# Shaping a Minibinder for a Mimivirus SWIB/MDM2 Domain

Target sequence: GFNKPQTVPQSLKDLLKINDDVLSRSKVTELMYKYFTDNKMYNSKTKREIIPNSKIKKLFGMKEGDIITFYNMQTWLKKVYNE

Starting binder sequence: MNKELKKILLEIRKVVDKAIDKVLEKKDPKKELKEVLKLIKEAIEIANTKKNRDIEKYIEEILEIIENKKKVHSVLALFAEISHLLLKAIEEAN

Predicted structure:
């Protein structure tokens, strides 16, 4: 579940500067949105869209035309957990 | 035939969108969260009546997340998970 502790992939630990080996997906999600905020990655016109920087593009393996929204961010995040 | 269920899920989506906009503007989304809770309870009844177990599961997870919101320290993370589950429910209703 969202609040259940689980192993954090190394790529997420590196990006988000996580020292813990195990965190809930809710905590990782919190850190992801802090990262987006700190790096000013919200679209000024459509705030619910996240504009990925190069590190996020590499993390998620994004291709041309791929987007990140509040609705699909967990889908991107779960792919990192599965690979 | 999940048209009634899809209609209420899309209504919830509109309220969630408004809540996210408020949170990004550093405004209080409490009114929207209460409206989402009301509509989620209605959607559960519809999903149960239609015997759509997959959609019912997703919206029950939304209910659980809302009822346990104190375990999530970020309001954005809360609505991000609600948004994710809602998208899954809407996709299942198509």
């Amino acid at each position: 579940g969202f609040n259940k502790p689980q192993t954090v992939p190394q790529s997420l630990k590196d990006l988000l500067k996580i020292n813990d080996d195990v965190l809930s997906r809710s905590k990782v999600t919190e850190l992801m949105y802090k990262y987006f905020t700190d790096n000013k990655m919200y679209n000024s016109k459509t705030k619910r869209e996240i504009i990925p920087n190069s590190k996020i593009k590499k993390l998620f393996g994004m291709k041309e035309g791929d987007i990140i929204t509040f609705y699909n961010m967990q889908t991107w995040l779960k792919k990192v957990y599965n690979e | 035939m999940n048209k009634e269920l899809k209609k209420i899920l899309l209504e919830i989506r509109k309220v969630v969108d408004k809540a996210i906009d408020k949170v990004l503007e550093k405004k209080d989304p409490k009114k929207e969260l209460k409206e989402v809770l009301k509509l989620i309870k209605e959607a559960i009844e519809i999903a149960n009546t239609k015997k759509n177990r997959d959609i019912e599961k997703y919206i029950e997870e939304i209910l659980e997340i809302i009822e346990n919101k104190k375990k999530v320290h970020s309001v954005l993370a809360l609505f991000a998970e609600i948004s994710h589950l809602l998208l899954k429910a809407i996709e299942e209703a198509n």

The target is the SWIB/MDM2 domain of putative SWIB domain-containing protein R508 from Acanthamoeba polyphaga mimivirus, and the binder is a 94-residue helical minibinder. The target site mixes aromatic residues (F2, Y33, Y42, F70, Y71) with charged ones (E30, K47, R48). Binder helix 1 lies along the target loops bearing R48 and Y71, while helix 4 crosses target E30, Y33 and Q74.

All structures and changes in binding described here are computational predictions, not experimental observations. Each mutant is made from, and compared with, the best design so far, called the working design.

## 1. E81->Q

Problem: What happens when E81->Q removes a negative charge from binder helix 4?

Solution: The mutant ranks worse. Binder E81 forms a salt bridge with target R25 and rests against F2, whereas glutamine only grazes target S26, T29 and Q74. A neutral amide cannot replace an ion pair, and the lost packing at F2 may matter too. The starting design stays.

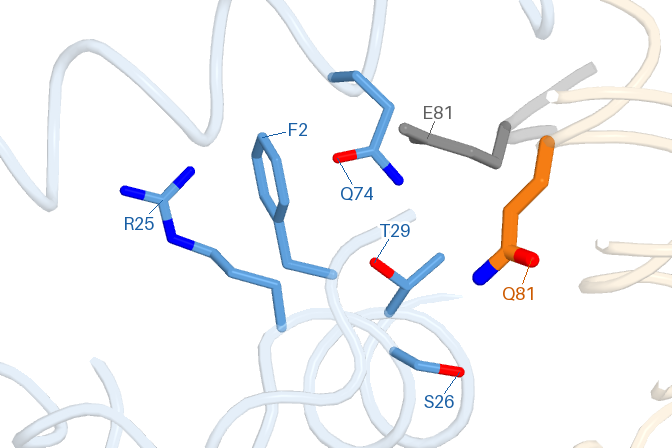
Binder E81->Q is shown with the old side chain gray, the new one orange, and target F2, R25, S26, T29 and Q74 blue. Only one of the repeated predictions is pictured each time, with dashes for its possible hydrogen bonds; the text follows the consensus of the predictions, so the two can differ.

## 2. V16->W, I20->M and L76->W

Problem: How does the binder fare with V16->W and I20->M in helix 1, plus L76->W in helix 4?

Solution: It outperforms the starting design in silico. Binder W76 meets target Y33 and F70, as leucine does, and its broad ring plausibly covers these aromatics better. Binder M20 keeps target R48 and F70 and adds Y71, while position 16 still only brushes Y71. This result cannot separate the three substitutions, and all enter the working design.

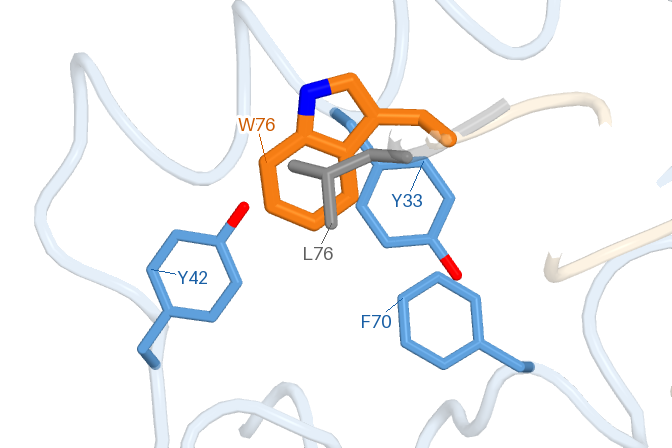
Binder L76->W appears with target Y33, Y42 and F70.

## 3. W76->Y and F79->V

Problem: What follows from shrinking two helix 4 side chains with W76->Y and F79->V?

Solution: The pair ranks worse and is dropped. Binder position 76 still touches target Y33 and F70, and position 79 still touches F70, but smaller side chains probably fill this hydrophobic patch less completely. On helix 1, binder L24 gains target Y42 while losing K47 and R48.

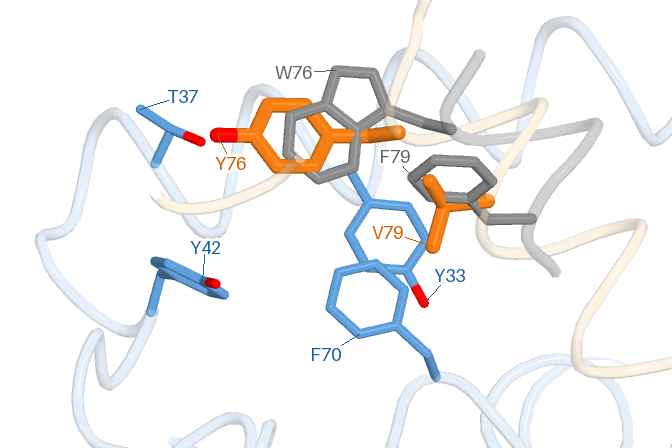
Binder W76->Y and F79->V are drawn beside target Y33, T37, Y42 and F70.

## 4. R13->Y, S74->H and L86->T

Problem: Where does a mutant rank with R13->Y in helix 1 and S74->H and L86->T in helix 4?

Solution: It ranks far worse, so none is kept. In the working design, binder R13 leans on target Y71, binder L86 skims the same ring, and binder S74 meets target E30. The mutant cannot be placed reliably on the target, so its contacts cannot show which substitution is responsible.

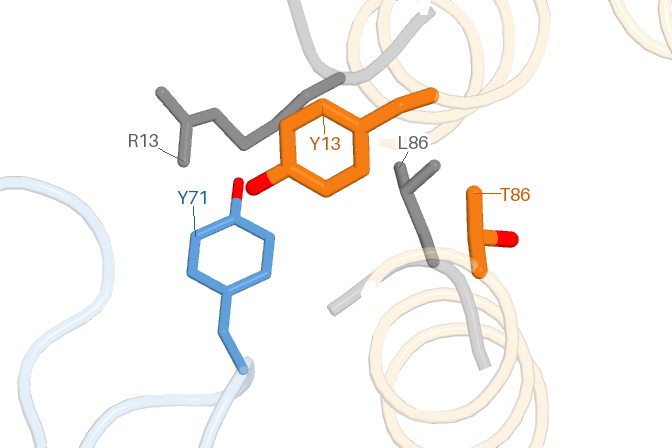
Binder R13->Y and L86->T are shown with target Y71.

## 5. K71->N and A77->F

Problem: What is the effect of K71->N in the loop before helix 4, together with A77->F within that helix?

Solution: The mutant underperforms in silico and is set aside. Binder K71 has a backbone hydrogen bond with target N3, while N71 makes no lasting contact. Binder F77 reaches the same target residues as alanine, F2 and S26, and binder E81 loses F2. The missing bond, crowding by the new ring, or both could be at fault.

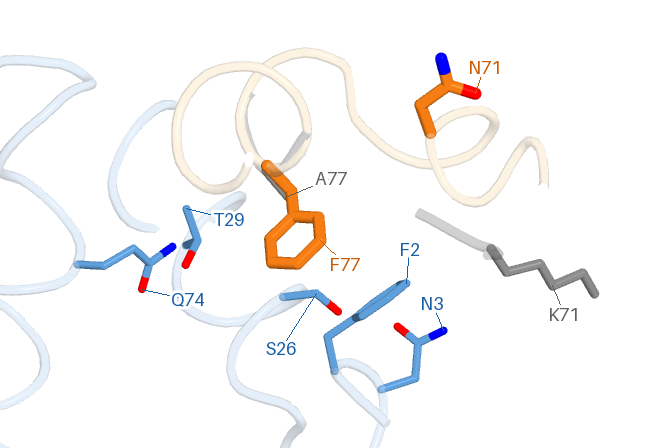
Binder A77->F and K71->N appear with target F2, N3, S26, T29 and Q74.

## 6. W16->F and H73->N

Problem: How do W16->F in helix 1 and H73->N in helix 4 change the ranking?

Solution: Together they rank far worse, and the working design stands. Binder H73 lies against target S26, K27 and E30, whereas binder W16 hardly reaches target Y71. Losing the histidine ring is a tempting explanation, but the mutant has no dependable predicted placement, and W16 might support the binder's own fold.

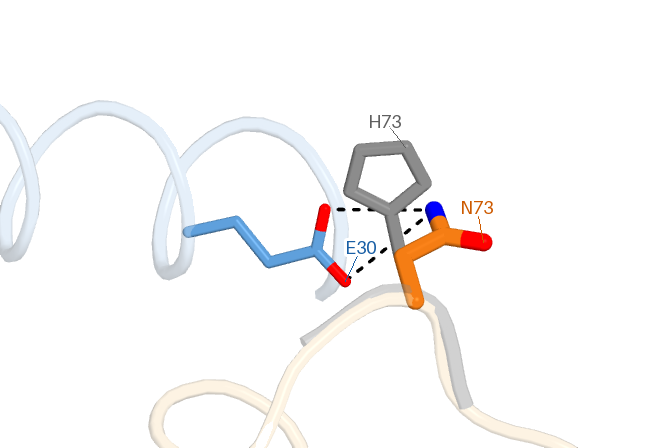
Binder H73->N is shown near target E30, with the old binder laid onto the new pose.

## 7. S83->A and H84->D

Problem: What comes of the neighboring helix 4 substitutions S83->A and H84->D?

Solution: This mutant underperforms by a wide margin in silico and is discarded. Beforehand, binder S83 sits against target F70 and Y71, and binder H84 against target Q74. Afterward, the complex is too uncertain to read. Removing a hydroxyl or partly burying a new negative charge could each be costly.

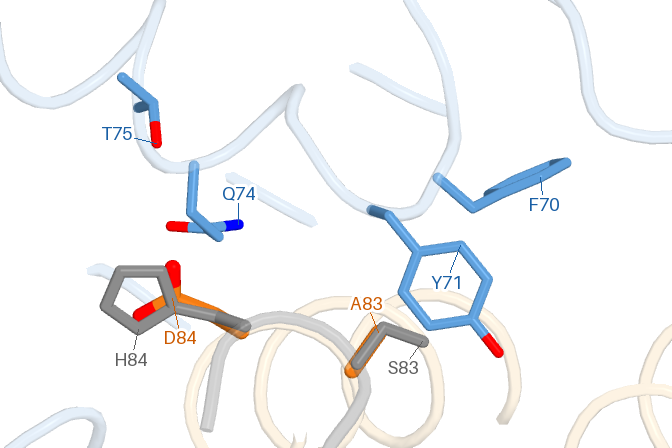
Binder S83->A and H84->D are drawn with target F70, Y71, Q74 and T75.

## 8. L87->W

Problem: Does L87->W, late in helix 4, alter the ranking?

Solution: Yes, it ranks worse, and leucine stays. Binder L87 nestles against target Y71, but the larger tryptophan makes only glancing contact. Binder D17 also loses its packing against Y71. The rigid ring seems to fit this spot poorly despite offering more hydrophobic surface.

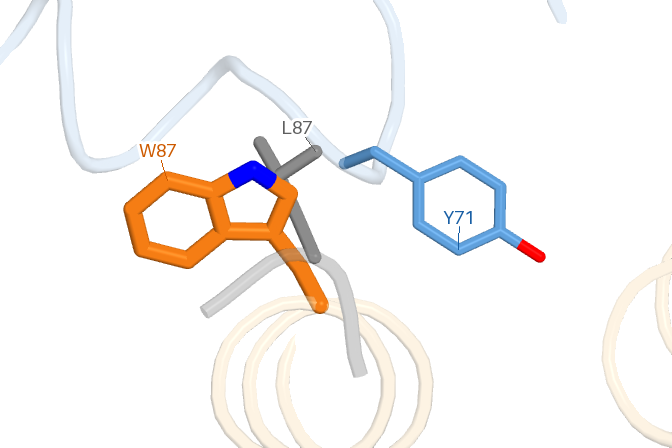
Binder L87->W appears beside target Y71.

## 9. M20->I

Problem: What happens when M20->I restores the starting residue in helix 1?

Solution: The mutant ranks better and becomes the working design. Isoleucine keeps target R48 and F70 while giving up Y71. Binder D17 gains a backbone hydrogen bond with target R48, and binder A77 and A80 gain target E30 and Y33, respectively. The compact, branched side chain may let both helices settle more favorably. The gain in mutant 2 therefore appears to come from W16, W76 or both.

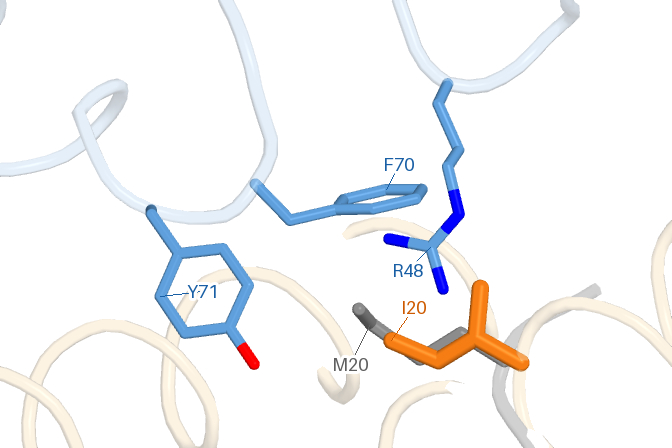
Binder M20->I is shown with target R48, F70 and Y71.

## 10. H84->M and L85->Y

Problem: How does a mutant carrying H84->M and L85->Y in helix 4 compare?

Solution: It underperforms in silico and is not kept. Binder M84 retains histidine's target partners, F2 and Q74, but binder Y85 loses the contact that leucine makes with F2. Farther away, binder D17 loses its salt bridge and backbone hydrogen bond with target R48. The cost may thus be spread across both helices.

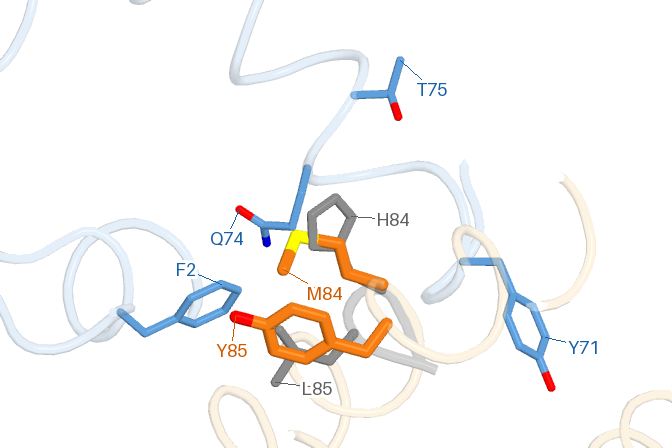
Binder H84->M and L85->Y appear with target F2, Y71, Q74 and T75.

## 11. F79->L and S83->A

Problem: What results from pairing F79->L with S83->A in helix 4?

Solution: The pair ranks far worse and is rejected. Binder F79 presses against target F70, while leucine has no stable target partner. Binder A83 keeps serine's contacts with target F70 and Y71. This points toward the lost aromatic ring, but S83->A also occurs in mutant 7, which ranks far worse too, so the hydroxyl may matter.

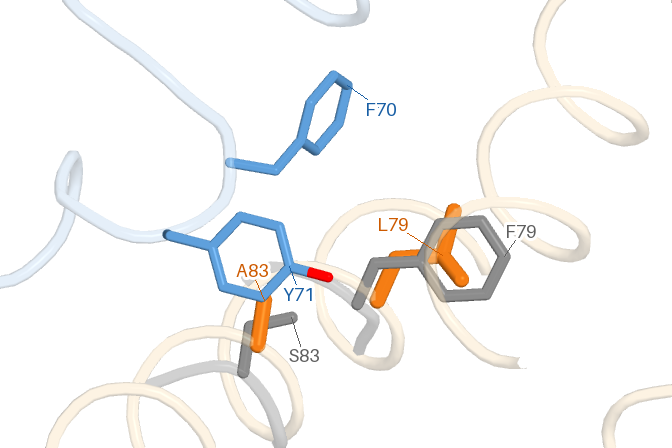
Binder S83->A and F79->L are drawn beside target F70 and Y71.

## 12. E81->Q

Problem: How does E81->Q in helix 4 fare now that the binder carries W16 and W76?

Solution: Once more it ranks worse, and glutamate stays. Here binder E81 touches target F2 and hydrogen bonds to S26, whereas glutamine keeps only F2. Binder D17 also loses its salt bridge with target R48. Since E81 has no bridge to target R25 in this background, that ion pair alone is unlikely to explain the preference for glutamate.

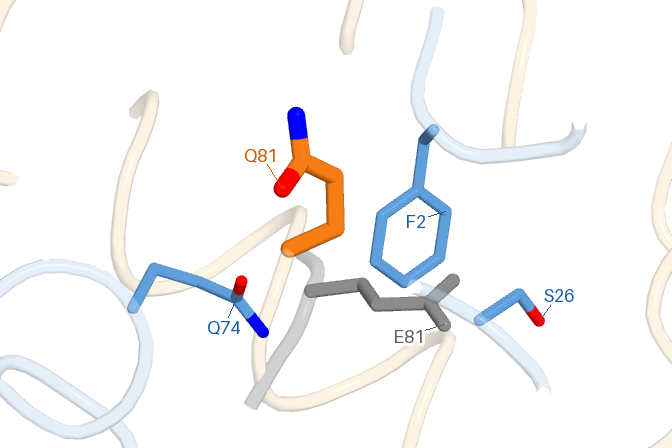
Binder E81->Q is shown with target F2, S26 and Q74.

## 13. K41->E and S74->K

Problem: What do K41->E in helix 2 and S74->K in helix 4 do together?

Solution: They rank far better, and both join the working design. Binder K74, like serine, lies against target E30, where a positive charge is plausibly welcome, although no salt bridge is modelled. Binder Y58 gains target F2, and binder H73 gains target Y33. Position 41 has no persistent target contact before or after, but it could act through the binder's fold or charge, so neither substitution earns sole credit.

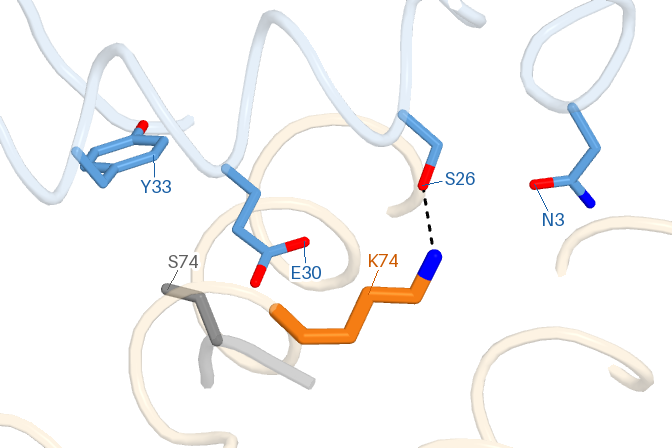
Binder S74->K appears with target N3, S26, E30 and Y33.

## 14. L87->A

Problem: What is the effect of trimming a helix 4 side chain with L87->A?

Solution: The ranking is about the same, so the working design keeps leucine. Alanine gives up most of the contact with target Y71, while binder H84 gains a hydrogen bond to target K78, which may compensate. Taken with mutant 8, this suggests that position 87 tolerates shrinking better than enlargement.

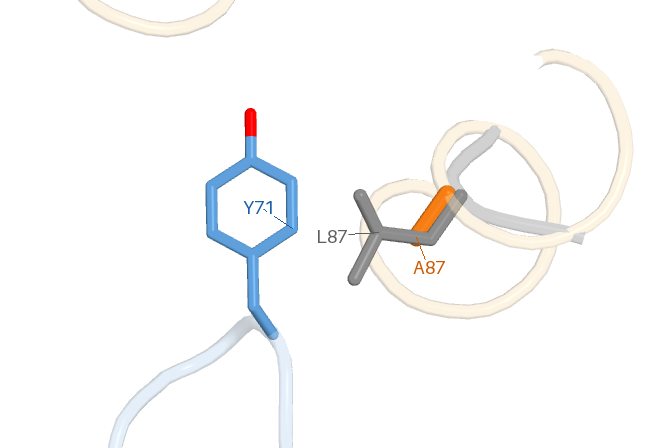
Binder L87->A is drawn next to target Y71.

## 15. W16->M, I20->V and K70->D

Problem: How does the binder respond to W16->M and I20->V in helix 1, with K70->D in the loop before helix 4?

Solution: It underperforms heavily in silico, and none is adopted. Binder I20 fits against target R48 and F70, which the shorter valine scarcely reaches. Binder M16 loses tryptophan's faint touch on target Y71, and binder position 70 has no steady partner either way. Binder F79 also loses target F70. Looser packing around that ring is a likely cause, though no substitution is isolated.

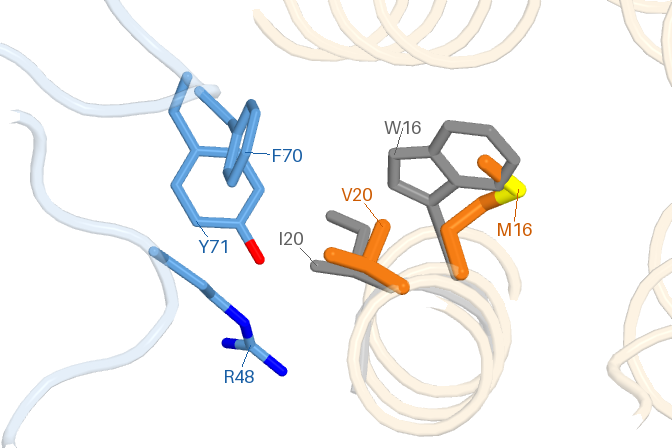
Binder I20->V and W16->M are shown with target R48, F70 and Y71.

## The final design and the target's preferences

The best design is mutant 13, which ranks far better than the start and has a confidently predicted interface. It carries V16->W, K41->E, S74->K and L76->W.

Final binder sequence: MNKELKKILLEIRKVWDKAIDKVLEKKDPKKELKEVLKLIEEAIEIANTKKNRDIEKYIEEILEIIENKKKVHKVWALFAEISHLLLKAIEEAN

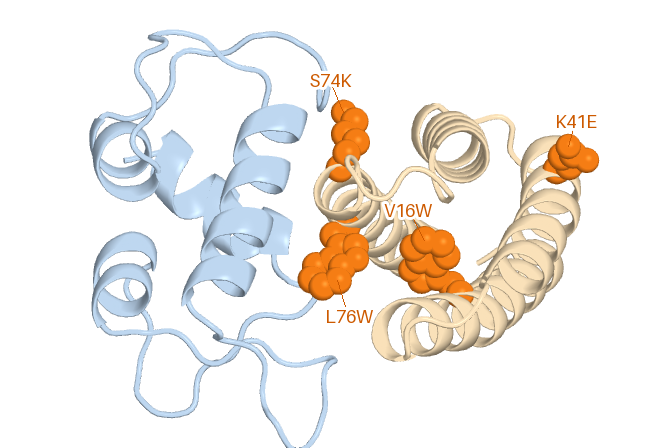
The whole final complex shows the target in pale blue and the binder in pale orange, with side chains that differ from the start as orange spheres.

The predictions favor close hydrophobic packing around target Y33 and F70, with isoleucine at binder position 20 and large aromatics at 76 and 79, supported by L24 and A80. Complementary charges border this patch: binder D17 and D21 pair with target R48, and binder K74 sits by target E30. Along helix 4, the predictions favor glutamate at 81. They also support keeping binder H73, a small A77, S83 and H84, though these are changed only in combination.

The changes to avoid, by these predictions, are neutralizing binder E81, placing tryptophan at 87 and lengthening position 20 to methionine. On the less direct evidence of combined substitutions, shrinking binder positions 20, 76 or 79 is also best avoided.